# Shaping an antibody against ribosomal protein bL27

The target is bL27, a protein of the large subunit of the bacterial ribosome. The site spans loops and strands, where hydrophobic side chains lie among lysines and arginines.

Target sequence: MATKKSAGSSKNLKDSQPKYLGVKRADGQSVKVGQIIVRQRGTKIEAGKGVKVGKDHTLFAMNDGVVSFREMRKTRFNGKTVTKKAVDVVEAA

Starting antibody Fv: VH: QVQLVQSGAEVKKPGSSVKVSCKASGYTSDDYGYSWVRQAPGQGLEWIGGIIPVLDKINYNAKFQGRVTITVDKSTTTAYMELSSLRSEDTAVYFCARGDVEITPYAMDVWGQGTTVTVSS VL: DIQMTQSPSSLSASVGDRVTITCKASQSISNWLAWYQQKPGKAPKFLIYAASTLASGVPDRFSGSGSGTDFTLTISSLQPEDFATYFCQQYHSSSVTFGQGTKLEIK

Every structure and outcome here is predicted by a model, not measured. HC and LC mark the antibody's heavy and light chains, each numbered sequentially. Each candidate is made from and compared with the working design, the best so far.

## 1. LC W32V

Problem: LC W32, in CDR-L1, rests against target K32. What happens with valine there?

Solution: The candidate ranks lower. Valine makes no lasting contact with the target, probably because it is too short to replace the broad ring alongside the lysine.

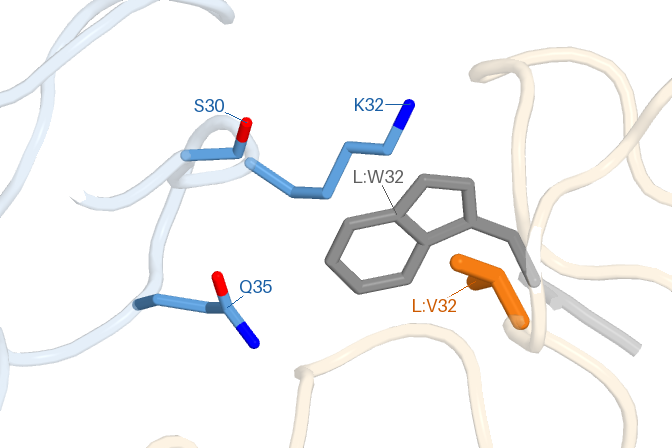
LC W32V near target S30, K32 and Q35, with the old side chain gray, the new one orange and target residues blue. These views use one predicted model apiece and draw its polar contacts as dashes; a bond that most other predictions lack is treated as absent in the text.

## 2. LC H92D

Problem: The backbone of LC H92, in CDR-L3, hydrogen-bonds to target K32. How does aspartate compare?

Solution: Predicted affinity is about the same, so histidine stays. Aspartate keeps the bond and adds a salt bridge to target K32, while HC D30 gains contact with target F60. The cost of removing water from the charges may offset their attraction.

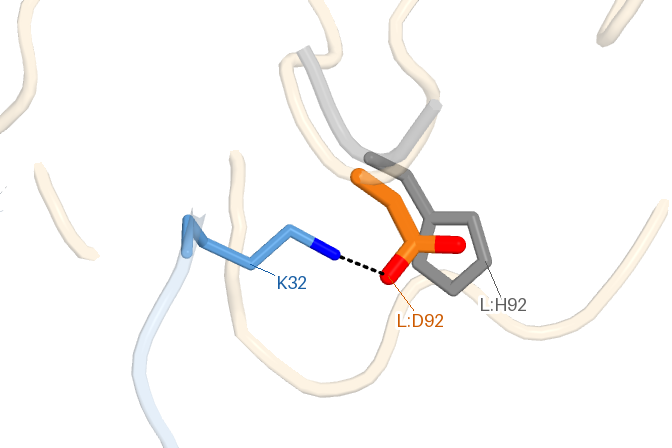
LC H92D beside target K32.

## 3. HC T104Y

Problem: HC T104, in CDR-H3, lies against target Q35. What does tyrosine do here?

Solution: It comes out behind in the prediction. The antibody cannot be placed reliably, so crowding by the large ring is only a possible explanation.

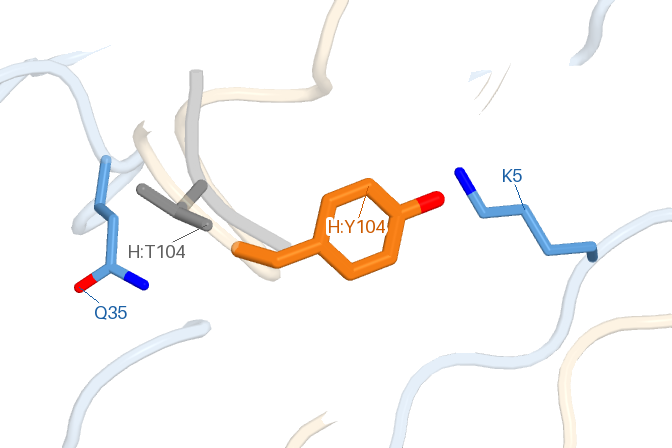
HC T104Y laid onto the working design's pose, with target K5 and Q35.

## 4. HC I103Q

Problem: HC I103, in CDR-H3, hydrogen-bonds to target Q35 through its backbone. What follows from a change to glutamine?

Solution: Predicted binding is weaker. The backbone bond survives and HC E102 gains packing against target K24, but HC T104 loses touch with target Q35. Isoleucine, which branches close to the backbone, may help hold the loop's shape.

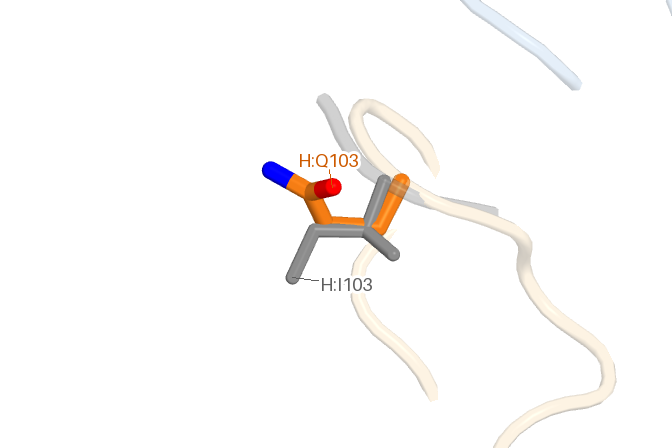
HC I103Q, with no target residue near enough to draw.

## 5. HC I103Y

Problem: What if HC I103, with its backbone bond to target Q35, becomes tyrosine?

Solution: The change is computed to be unfavorable. The antibody shifts, and a hydrogen bond to target Q17 replaces the one to Q35. This too suggests that isoleucine helps position the loop.

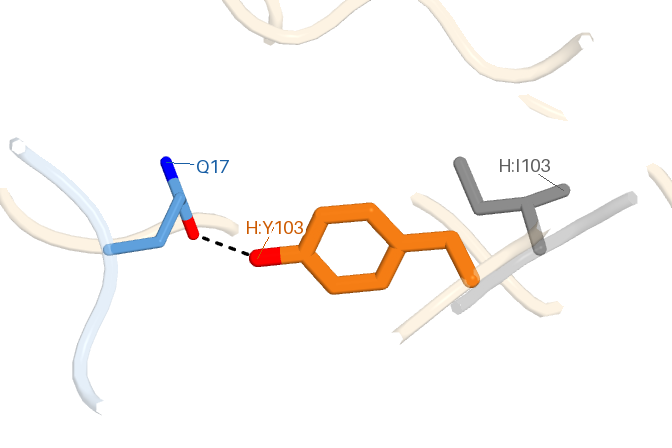
HC I103Y with target Q17.

## 6. HC L55W

Problem: HC L55, in CDR-H2, nestles against target K52 and M62. How does tryptophan fare?

Solution: Predicted affinity is far lower, and no dependable binding arrangement emerges. Leucine plausibly fits the methionine and the lysine's hydrocarbon stem in a way that a rigid double ring cannot.

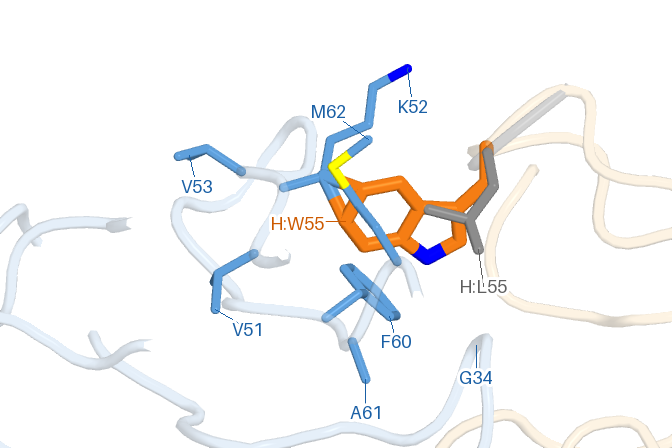
HC L55W among target residues including K52, F60 and M62.

## 7. HC E102D

Problem: HC E102, in CDR-H3, forms salt bridges with target K24 and R39 and touches I36. What does shortening it to aspartate do?

Solution: This candidate ranks lower. Of those contacts, only the bridge to target R39 remains. HC I52 also loses target V33, though HC D30 gains a salt bridge to target K55. With charge unchanged, glutamate's reach seems to matter.

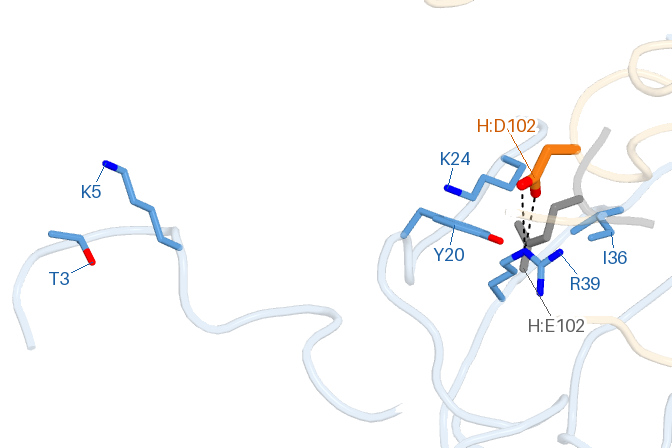
HC E102D near target K24, I36 and R39.

## 8. HC I52N

Problem: HC I52, in CDR-H2, covers target V33 and G34. What is the effect of asparagine?

Solution: The prediction puts it behind. Asparagine only grazes those residues, and neighboring contacts rearrange: HC L55 trades target K52 for V33, HC K57 and T104 lose their packing, and the LC Y91 backbone gains a bond to target K32. A polar amide probably suits this nonpolar patch less well.

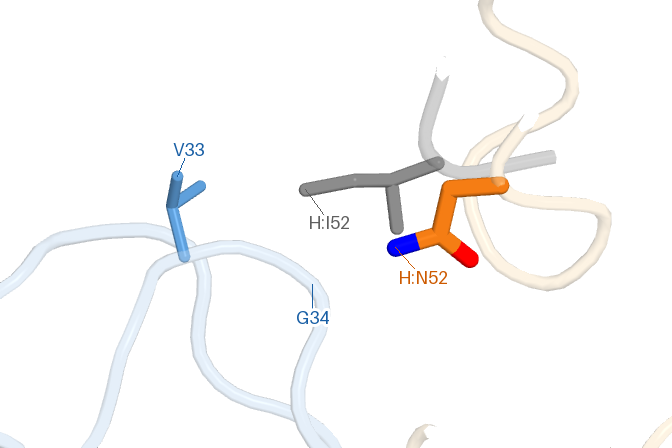
HC I52N beside target V33 and G34.

## 9. HC and LC contacts with LC W32Q

Problem: The ring of LC W32 lies along target K32. How does glutamine behave in its place?

Solution: Binding is predicted to be weaker. Glutamine merely brushes target K32 and Q35. In CDR-H3, HC V101 loses its backbone bond to target I36, HC E102 its bridge to target K24, and HC T104 its contact with target Q35. Together with the valine result, this suggests that the broad aromatic surface helps seat the antibody.

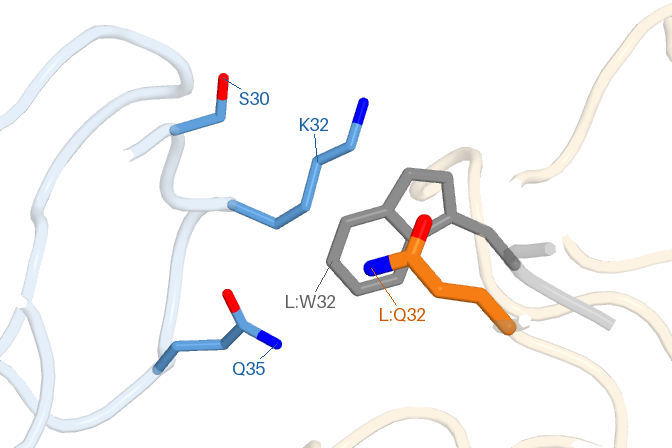
LC W32Q with target S30, K32 and Q35.

## 10. HC L55H

Problem: HC L55 touches target K52 and M62. What happens when it becomes histidine?

Solution: The candidate ranks far lower, with no trustworthy placement on the target. Since both rings tried here fare badly, leucine's aliphatic character and shape are probably what this spot favors.

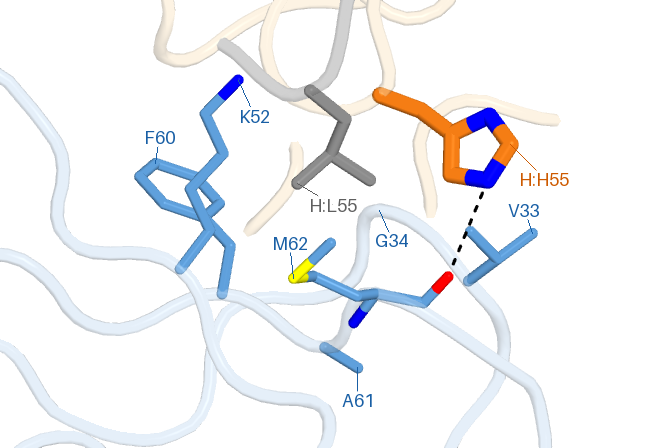
HC L55H near target K52, F60 and M62.

## 11. HC P105I

Problem: HC P105, in CDR-H3, sits against target G34. What does isoleucine bring?

Solution: Predicted affinity is lower. Isoleucine still meets target G34, but the antibody moves, losing backbone bonds to target Q35 and I36 and the salt bridge to target K24. Proline's constrained ring likely keeps the preceding loop residues aligned.

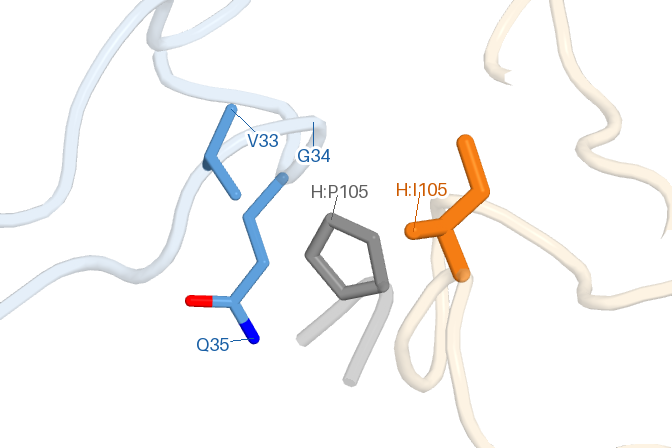
HC P105I beside target V33, G34 and Q35.

## 12. HC T104L

Problem: HC T104 contacts target Q35. How does nonpolar leucine compare?

Solution: Leucine is computed to be unfavorable. It finds no stable partner, the pose changes, and HC I103 loses its backbone bond to target Q35. A larger, oily side chain may be a poor neighbor for that polar residue.

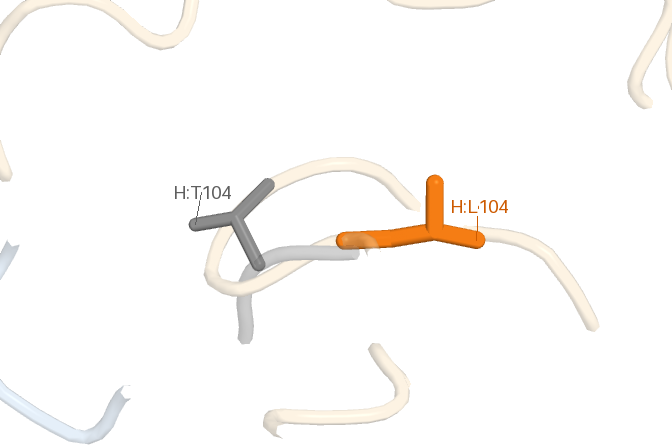
HC T104L, with the old binder laid onto the new pose and no target residue close enough to show.

## 13. HC E102W

Problem: HC E102 pairs with target K24 and R39 and leans on I36. What comes of a change to tryptophan?

Solution: Predicted binding is much weaker, and the antibody's position becomes uncertain. Removing the negative charge while adding bulk probably disrupts the fit beside these basic residues.

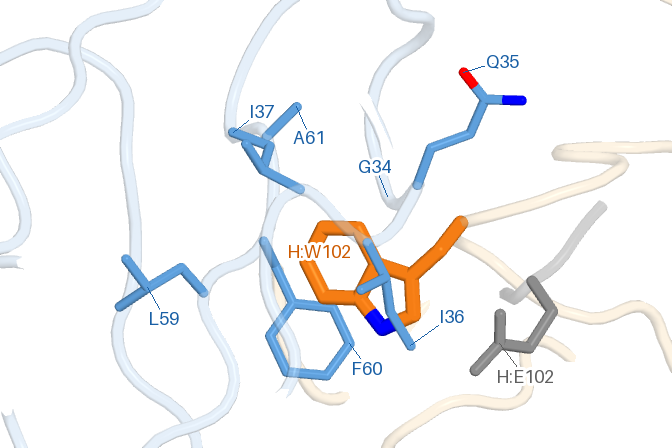
HC E102W laid onto the working design's pose, near target Q35, I36 and F60.

## 14. HC T104K

Problem: What if lysine replaces HC T104, which rests on target Q35?

Solution: It comes out far behind in the prediction. There is no reliable pose to interpret, but a long, positive side chain may be unwelcome at a site already rich in positive charge.

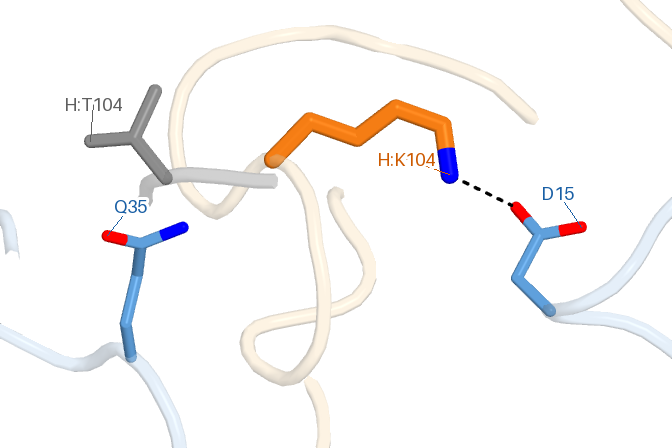
HC T104K with target D15 and Q35.

## 15. HC T104N

Problem: How does asparagine do in place of HC T104, against target Q35?

Solution: It ranks higher, and HC T104N enters the working design. Asparagine keeps the contact with target Q35, LC H92 gains packing against target K32, and HC V101 loses its packing against target I36. A compact, neutral, polar side chain seems to suit this position, although the contacts do not clearly explain the advantage over threonine.

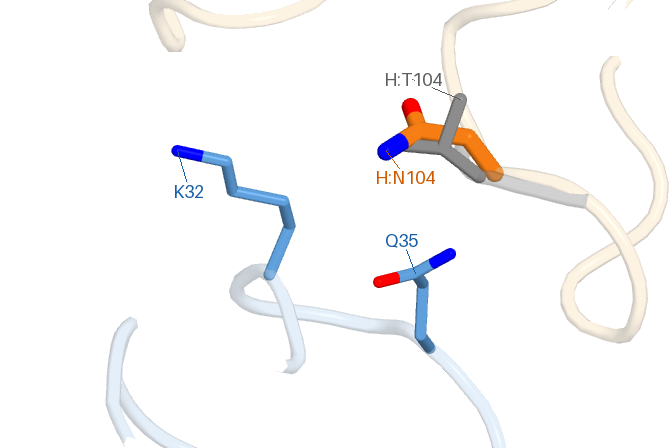
HC T104N near target K32 and Q35.

## 16. HC V101Q

Problem: With HC T104N in place, HC V101 in CDR-H3 touches target F60 and shares a backbone-to-backbone hydrogen bond with target I36. What does glutamine do here?

Solution: Predicted affinity is far higher, and the change is carried forward. Glutamine keeps both contacts, lies against target G34 and I36, and hydrogen-bonds to the G34 backbone. HC E102 now touches target K24 without a salt bridge. Glutamine's length probably lets its stem cover the hydrophobic patch while its amide reaches a backbone partner.

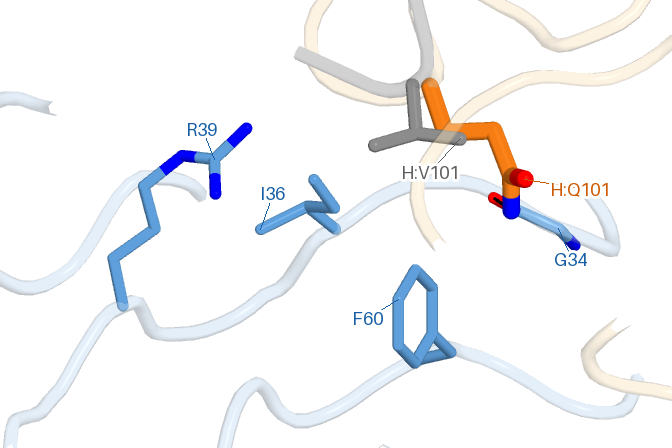
HC V101Q among target G34, I36, R39 and F60.

## What this target wants from a binder

The best design is HC V101Q + HC T104N, which ranks far higher than the start in the prediction.

Its sequence: VH: QVQLVQSGAEVKKPGSSVKVSCKASGYTSDDYGYSWVRQAPGQGLEWIGGIIPVLDKINYNAKFQGRVTITVDKSTTTAYMELSSLRSEDTAVYFCARGDQEINPYAMDVWGQGTTVTVSS VL: DIQMTQSPSSLSASVGDRVTITCKASQSISNWLAWYQQKPGKAPKFLIYAASTLASGVPDRFSGSGSGTDFTLTISSLQPEDFATYFCQQYHSSSVTFGQGTKLEIK

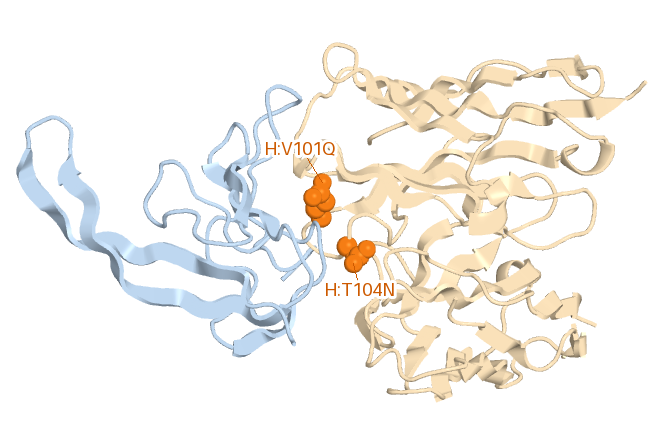
The whole complex, with the target pale blue, the antibody pale orange and the side chains of HC V101Q + HC T104N as orange spheres.

The predictions favor a CDR-H3 that follows target G34, Q35 and I36 closely, held by backbone hydrogen bonds. Glutamine at HC 101, tried only alongside HC T104N, adds a side-chain bond and covers target I36 and F60. Glutamate at HC 102 supplies charge for target R39 and reach toward K24 and I36. HC I103 and P105 appear to maintain the loop's shape. HC 104 does best small, polar and neutral; its asparagine has no steady target contact in the best design, so its benefit may be indirect.

Around that loop, the predictions favor aliphatic side chains at HC 52, by target G34, and HC 55, by target K52 and M62, with tryptophan at LC 32 against target K32. HC D31 retains salt bridges to target K19 and R39, though no candidate tests it.

The changes to avoid most are rings at HC 55, tryptophan at HC 102 and lysine at HC 104. Shrinking LC W32 or HC E102 is also computed to be unfavorable, and an extra salt bridge, as at LC 92, does not guarantee stronger predicted binding.